The target was an ArnR1-like winged helix-turn-helix domain-containing protein from Nitrosocosmicus.

Target sequence: MSGTSSFESDEESERKVRSIILAHLYMQKREKQDKVSFQEIEDIVSSMDQSYLKLDLGKLWNNSNLVKITDSNEFTITDEGMAEEEKRIKENRIID

Starting minibinder sequence: SREEVEEILAELKAEDPEAYELALKARDEVRASPKAAEAKKVLSGYLKKGKANVPKYSDYVAGDFLVLIMYLFREVKEAENA

In silico complex, binder last:
């Protein structure tokens, strides 16, 4: 029998942080607020472990073209990111 | 904060010397810039340089670099508004 701790796994925590960030940028784009400051990103994940923020922004920026940074150093969701979040919403809400 | 910038630089130095060198140059050039507008352009330039190298960086390195640039940008904005 596995002796796993009651802690949320690092991978699960990372997915939650990325999911929250992508969902927030998606909603802001829909509300015609397509540029989101780093402070606002920090605020929406402020109850979570900040060490995951750096890694998860790295993953969003590095691996997937879902998020980009503007010339004013603000975050925005790409068209690919919008499509990906819509796909995730369908898939996640089926399990609800 | 300035402490957080130095912490990320220390992490980058251990993780990826090339990313560290780029980040160090970004910090030094931003802090040497006489005007906020110039500092902001410097930061945007280093963000583009970092993005060009991202395919060969781990997610940890990419995240550290990105967040370092964001902290430097905050530093510039705070100085501008002081």
């Amino acid at each position: 029998m596995s002796g796993t701790s009651s802690f949320e796994s690092d991978e699960e925590s990372e997915r939650k942080v990325r999911s929250i960030i992508l969902a927030h940028l998606y909603m802001q784009k829909r509300e015609k607020q397509d540029k989101v400051s780093f402070q606002e990103i920090e605020d929406i994940v402020s109850s979570m472990d900040q060490s995951y923020l750096k890694l998860d922004l790295g993953k969003l920026w590095n691996n997937s073209n879902l998020v980009k940074i503007t010339d004013s150093n603000e975050f925005t969701i790409t068209d690919e990111g919008m499509a990906e979040e819509e796909k995730r919403i369908k898939e996640n809400r089926i399990i609800d | 904060s300035r402490e957080e910038v130095e912490e990320i630089l220390a992490e980058l130095k251990a993780e990826d010397p090339e990313a560290y060198e780029l980040a160090l140059k970004a910090r030094d050039e931003v802090r040497a810039s006489p005007k906020a507008a110039e500092a902001k352009k410097v930061l945007s330039g280093y963000l583009k340089k970092g993005k060009a190298n991202v395919p060969k960086y781990s997610d940890y390195v990419a995240g550290d670099f990105l967040v370092l640039i964001m902290y430097l940008f905050r530093e510039v904005k705070e100085a501008e508004n002081a």

No experiment stands behind the structures or binding outcomes here; all are computed predictions.

The first mutant put L47F and A62S into the starting binder, which served as the template until something improved on it. L47 had rested against the target's W61 and I69, and A62 against its N62. The sequence containing both substitutions was predicted to bind far more loosely. It could not be placed reliably on the target, so there were no new contacts to read. A bulkier ring at 47 or a polar hydroxyl at 62 may have upset a close fit.

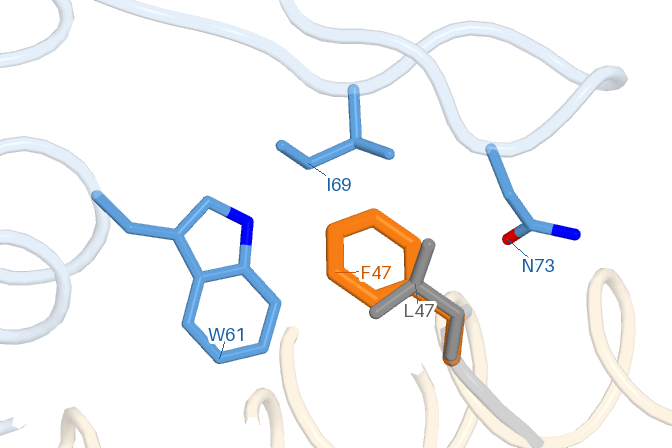
L47F overlaid on the template's pose near target W61, I69 and N73, with the old side chain gray, the new one orange and target residues blue. Here and below, any dashes link polar atoms that lie close in one sampled model; the text follows the consensus of the predictions, so the two can differ.

Next came Y60V and G63D. The binder's Y60 had lain against target L55, while G63 only grazed target K54 and G58. With the template as the baseline, the pair lowered predicted affinity sharply, and no dependable binding arrangement emerged. Glycine lets a helix approach another surface closely, so aspartate may have lacked room, although the change at 60 could also have contributed.

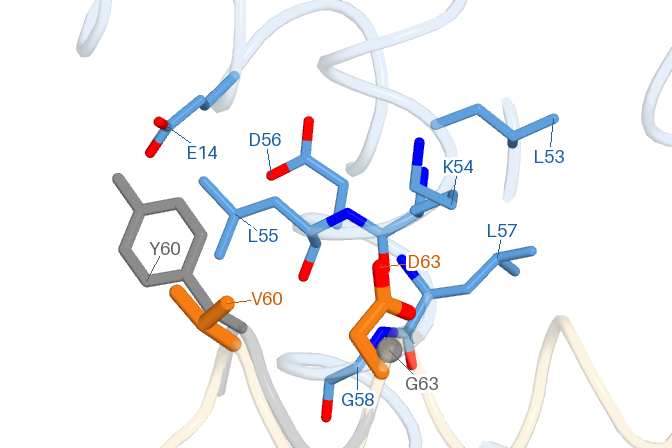
G63D and Y60V overlaid on the template's pose near target K54, L55 and G58.

L66F and F73Y both altered the binder's fourth helix. L66 had nestled among the target's L57, W61, I69 and F75, and F73 had met its S72 and N73. The modelled effect on binding was severely detrimental, leaving the complex uncertain. Phenylalanine is hydrophobic like leucine but may have been too large for that cluster. The added hydroxyl at 73 was not tested separately.

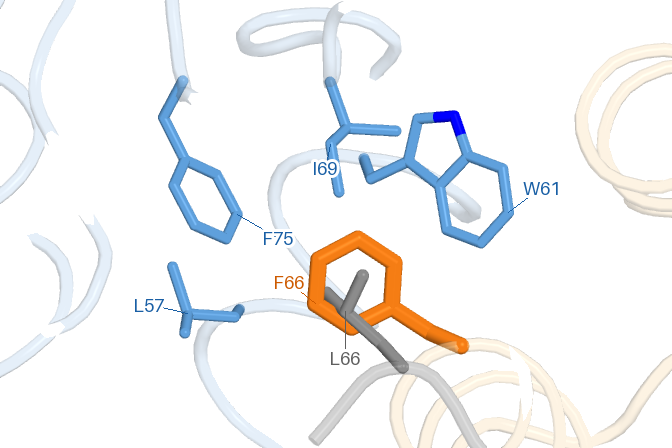
L66F among target L57, W61, I69 and F75.

D64E lengthened an acidic binder side chain that had just brushed target K54. With it applied, contact with the target was expected to strengthen, and this mutant became the template. E64 still only brushed K54, so the contacts did not explain the gain. Glutamate generally suits a helix better than aspartate and can reach farther toward a lysine, and either property might have helped.

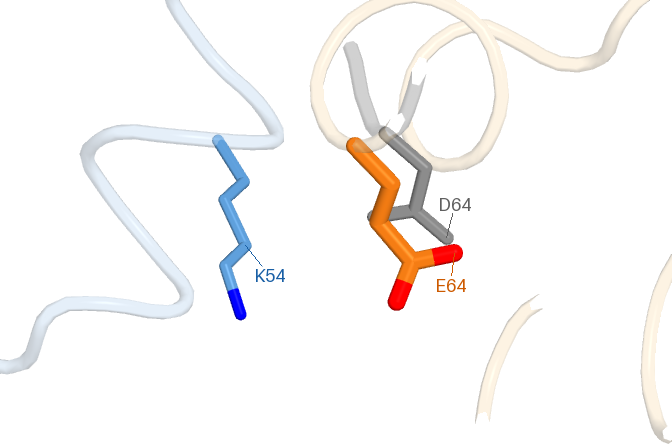
D64E beside target K54.

S44R and Y71W enlarged two binder residues. In the template, S44 made slight contact with target D71, and Y71 leaned on target F38. The predicted interface was far worse than the template's, with no trustworthy placement of the binder. Arginine near an aspartate and tryptophan near a phenylalanine both sound attractive, but one or both may have been too big for the space.

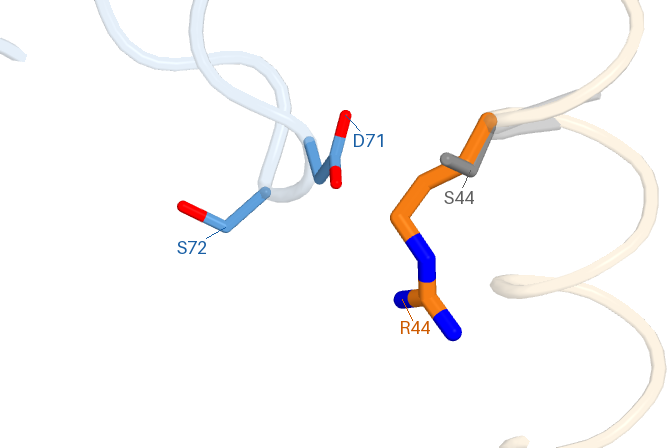
S44R overlaid on the template's pose near target D71 and S72.

The next mutant combined E64I and V67P. The binder's E64 had skimmed target K54, and V67 had sat against both F38 and K54. This variant's computed grip loosened greatly, and its position on the target was unresolved. Proline cannot donate the backbone hydrogen bond that a helix needs, making V67P a natural suspect, though the charge at 64 disappeared at the same time.

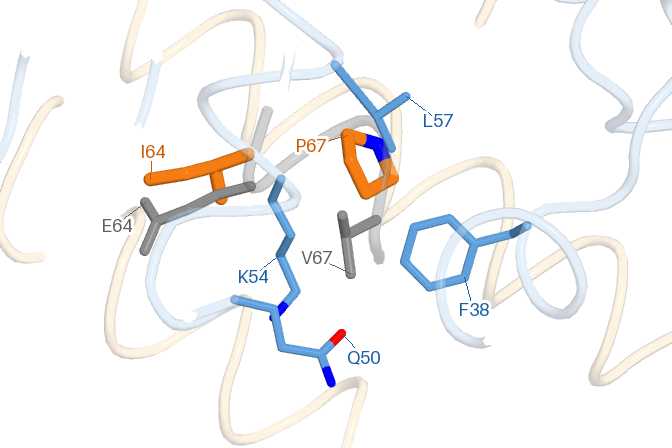
V67P and E64I near target F38, K54 and L57.

K40Q and I69M changed two binder residues with little direct involvement: K40 had no consistent contact, and the binder's I69 only grazed target N73. The sequence containing them was predicted to bind more tightly and became the template. Q40's backbone hydrogen-bonded to N73, while M69 made no lasting contact. Elsewhere, binder L47 traded target W61 for N73, M70 lost its contact with N73, and Y57's backbone bonded to target N62. The gain may have come from a small resettling of the interface, and neither substitution could be credited alone.

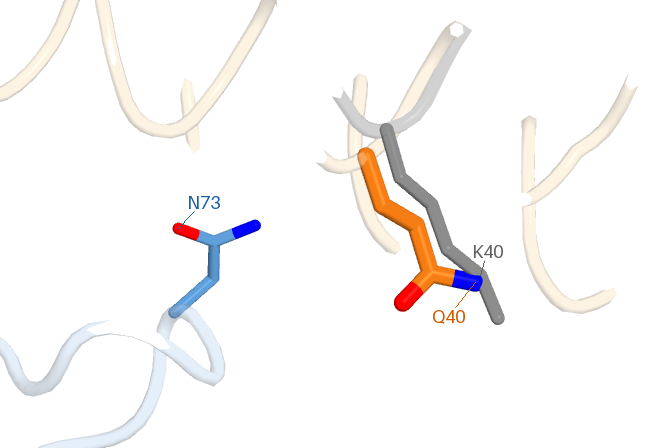
K40Q beside target N73.

Y57E changed a residue in the binder loop whose backbone had hydrogen-bonded to target N62. Relative to the template, it lowered predicted affinity steeply, and the model found no convincing complex. Glutamate has the same backbone groups, so that bond alone did not explain the result. The tyrosine ring may have helped hold the loop in shape.

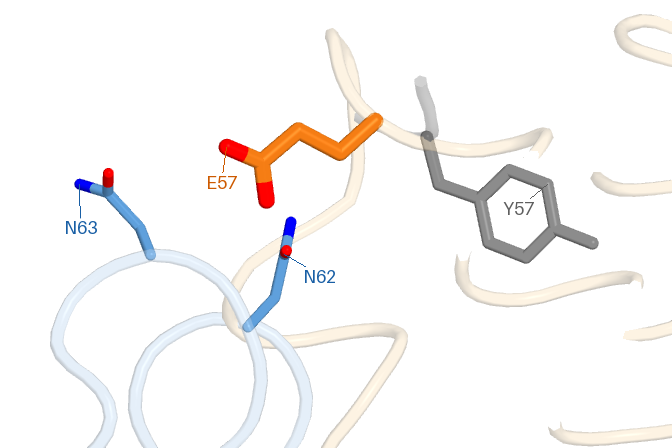
Y57E overlaid on the template's pose near target N62 and N63.

M70I replaced a binder methionine that had reached the target's F38, I69 and F75. Its computed effect on binding was strongly detrimental, and the binder had no well-defined place on the target. Because this was a lone swap between hydrophobic residues, shape probably mattered. Methionine is long and flexible, whereas isoleucine branches next to the backbone and may not have reached between those side chains.

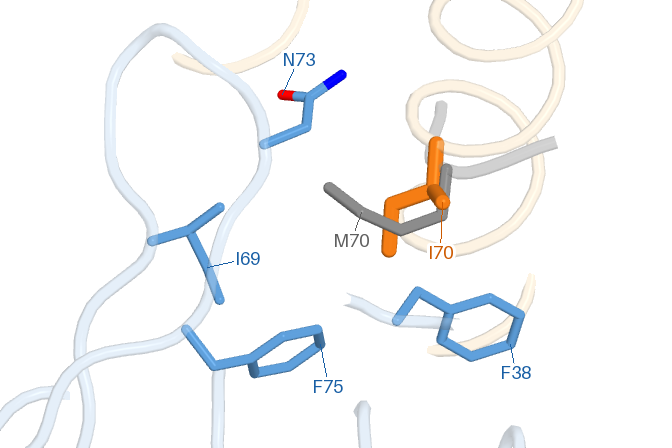
M70I among target F38, I69, N73 and F75.

S44H and G63L replaced two small binder residues. S44 had lightly touched target D71 and N73, and G63 had lightly touched K54 and G58. With both applied, contact with the target was expected to weaken drastically, and no reliable complex formed in the model. Each position had now been enlarged twice with similar results. That suggested tight clearance, although every such change had come with a second substitution.

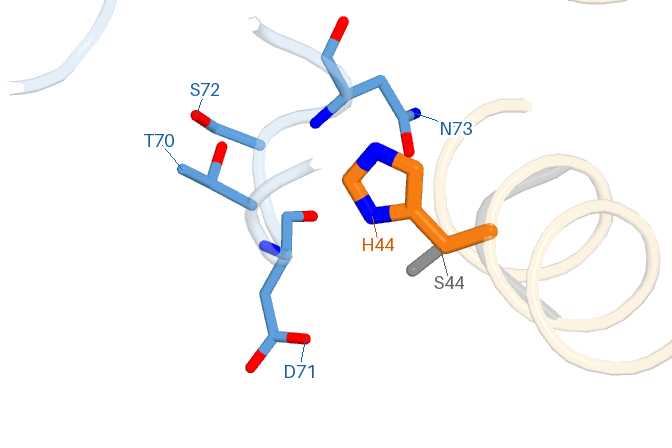
S44H overlaid on the template's pose near target D71, S72 and N73.

L43Y altered a residue in the binder's third helix that had only just reached target N73. The modelled interface came out much worse than the template's, and the binder's placement was uncertain. So faint a contact offered little explanation. Leucine may have fitted a space between the binder's own helices and the target that a rigid tyrosine ring could not.

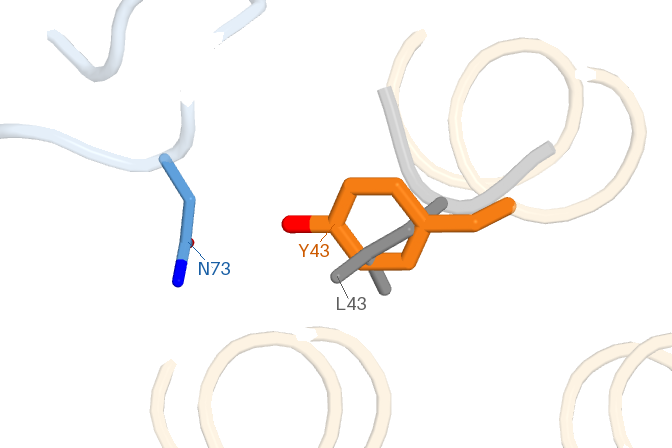
L43Y beside target N73.

Q40L and L47Q exchanged polar and hydrophobic character along the same binder helix. Q40 had bonded to target N73 through its backbone, and L47 had rested on target I69 and N73. The variant's predicted grip loosened dramatically, with no credible arrangement to inspect. Glutamine would probably cover the target's I69 less well than leucine, but a contribution from Q40L could not be excluded.

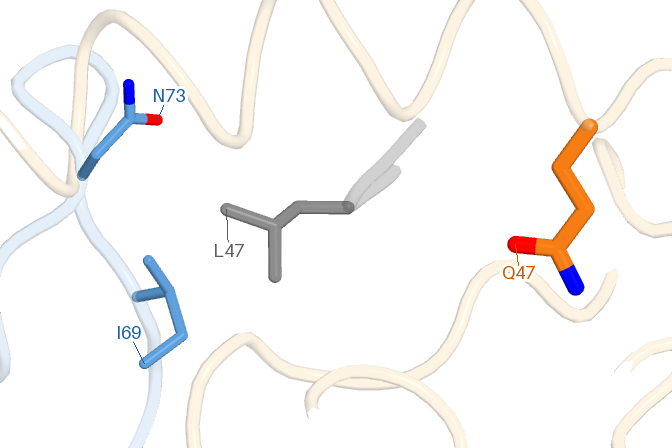
L47Q overlaid on the template's pose near target I69 and N73.

G50A and Y60K followed. The binder's G50 had grazed target W61, and Y60 had lain against target L55. The sequence containing this pair was predicted to bind more tightly and took over as the template. A50 still only grazed W61, and K60 kept just a light touch on L55. Binder L43 and M70 now met target N73, and S58's backbone bonded to N62, while L47 left N73 and M70 left target I69. Alanine may have steadied the third helix, though its share of the gain was not isolated. A ring at 60 was evidently dispensable here, which pointed more suspicion at G63D in the earlier mutant with Y60V.

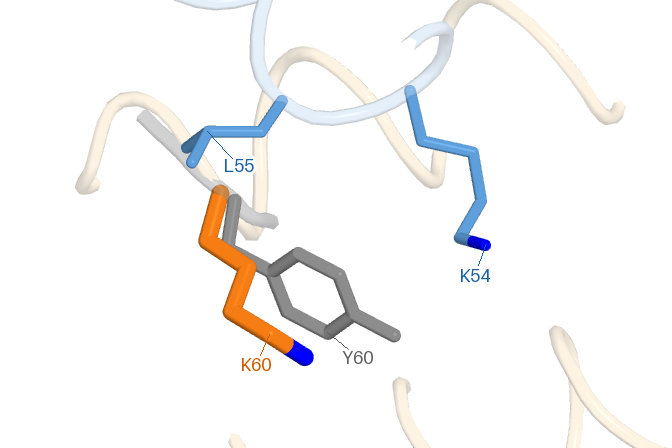
Y60K near target K54 and L55.

Q40N and L47E came next. In the template, Q40 touched target S72 and bonded to N73 through its backbone, while L47 lay against target W61. The pair reduced predicted affinity far below that baseline. N40 kept the S72 contact and hydrogen-bonded to the backbone of target D71, but the N73 bond was gone. E47 merely brushed W61 and I69, and binder S58 lost its bond to N62. Placing a charge against that hydrophobic patch was a plausible cost, consistent with the poor predictions for every mutant that replaced L47.

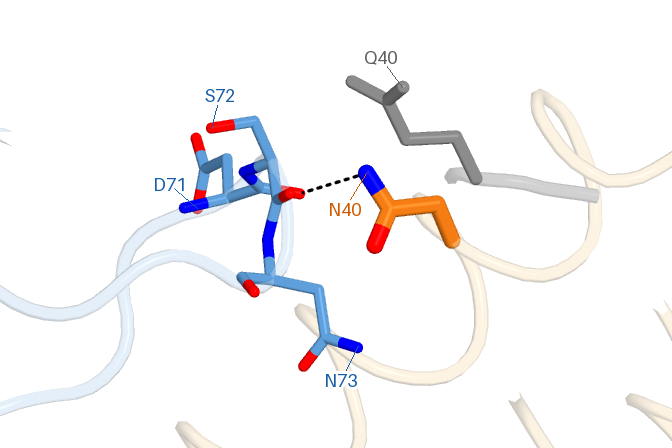
Q40N near target D71, S72 and N73.

V54G removed a binder side chain that had rested against target N62. The computed effect on binding was roughly neutral, and the template was retained. G54 hydrogen-bonded to N62 through its backbone, and binder M70 regained target I69, while the L43 contact with N73 and the S58 bond to N62 were lost. These changes may have offset one another, leaving the valine side chain unnecessary.

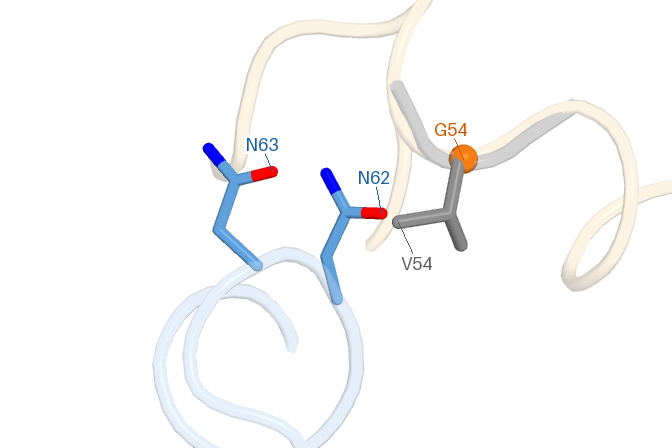
V54G near target N62 and N63.

V67E put a charge at a binder position that had contacted target F38 and K54. With it applied, the hold on the target was expected to weaken greatly. E67 still touched both residues but formed no salt bridge with the lysine. Binder I8 lost K54, L43 lost N73 and S58 lost N62, although M70 gained target I69. Valine had probably suited the ring of F38 and the hydrocarbon stem of K54, where a partly buried carboxylate would be costly.

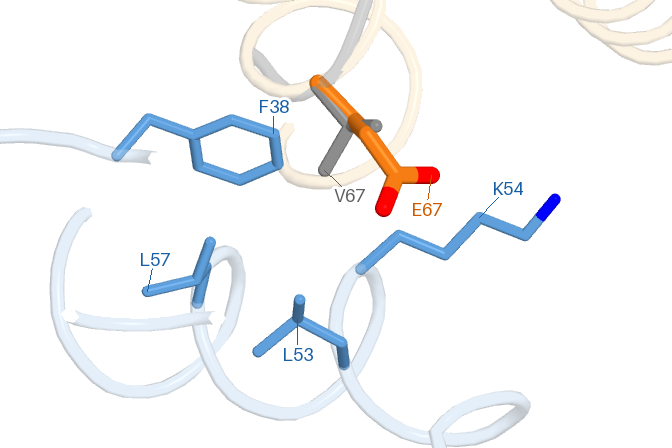
V67E among target F38, K54 and L57.

L43A and A62P changed one residue in each of the binder's third and fourth helices. L43 had met target N73, and A62 had tucked against target W61 and N62. The predicted interface was far poorer than the template's, and no dependable complex was found. Alanine may have left a gap at 43, or proline may have distorted the backbone near W61.

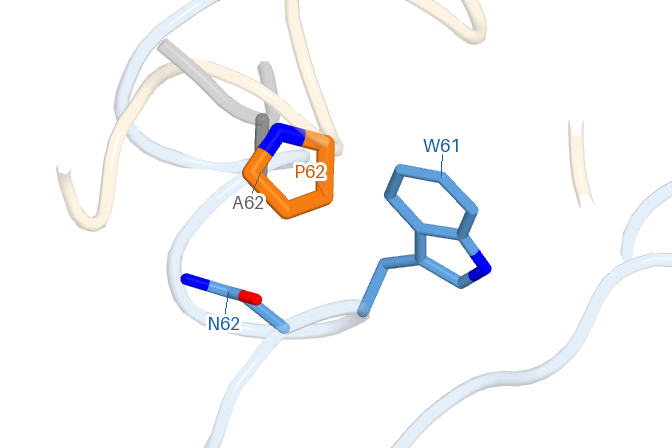
A62P overlaid on the template's pose near target W61 and N62.

E11L and Y71P involved the binder's first and fourth helices. E11 had skimmed target K54, and Y71 had leaned on target F38. The variant's modelled grip loosened substantially. L11 made no regular contact, while P71 still touched F38. However, binder L66 lost target F75, R74 lost its packing against F38, and S58 lost its bond to N62. Losses on both sides of position 71 fitted a helix disturbed by proline, though E11L may have added to the damage.

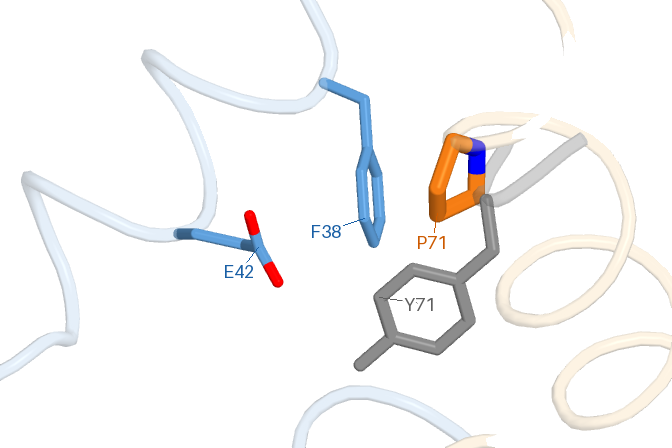
Y71P near target F38 and E42.

Q40K and E64D restored two of the binder's starting residues. Q40 had touched target S72 and bonded to N73, and E64 by now lay against target K54. The sequence containing both was predicted to bind about as tightly as the template, which was kept. K40 retained the backbone bond to N73 but not the S72 contact, and D64 only brushed K54. The bond therefore did not require glutamine, and the earlier benefit of E64 may have depended on the surrounding sequence.

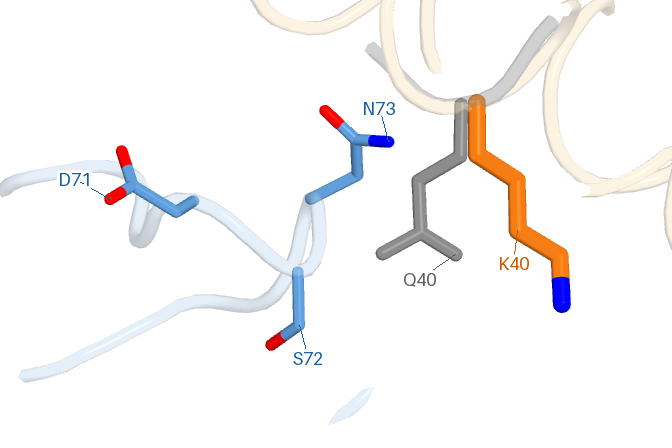
Q40K near target D71, S72 and N73.

The best design overall carried K40Q, G50A, Y60K, D64E and I69M. It was predicted to bind far better than the starting binder, with a confidently modelled interface.

Final sequence: SREEVEEILAELKAEDPEAYELALKARDEVRASPKAAEAQKVLSGYLKKAKANVPKYSDKVAGEFLVLMMYLFREVKEAENA

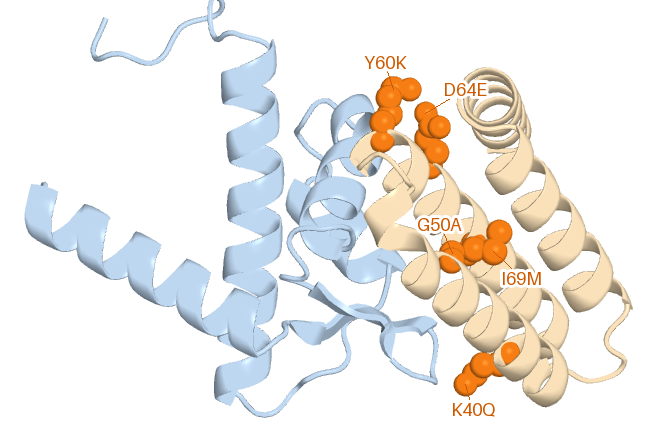
The final complex, with the target pale blue, the binder pale orange and the side chains that differ from the start shown as orange spheres.

For this target, the predictions favored closely fitted hydrophobic side chains over F38, W61, I69 and F75. The binder supplied leucines at 47 and 66, a compact valine at 67, a flexible methionine at 70 and a tyrosine at 71. Single substitutions gave the clearest support for keeping M70 and V67, along with L43 beside target N73 and Y57 in the loop.

Polar contacts surrounded that core. Binder K48 formed a salt bridge with target D71, K51 hydrogen-bonded around W61, N62 and N65, D59 and the backbone at 57 and 58 engaged N62, and R74 reached Q39 and E42. K48, K51, D59 and R74 were never varied, so their importance remained an inference.

The modelled gains came from the margins of the interface, and positions 40, 54, 60 and 64 each tolerated some change. The predictions argued against charge at 67, branching next to the backbone at 70, and a bulky ring at 43. On the weaker evidence of paired substitutions, they also favored keeping 44, 62 and 63 small, keeping leucine at 47 and 66, and leaving proline out of the fourth helix.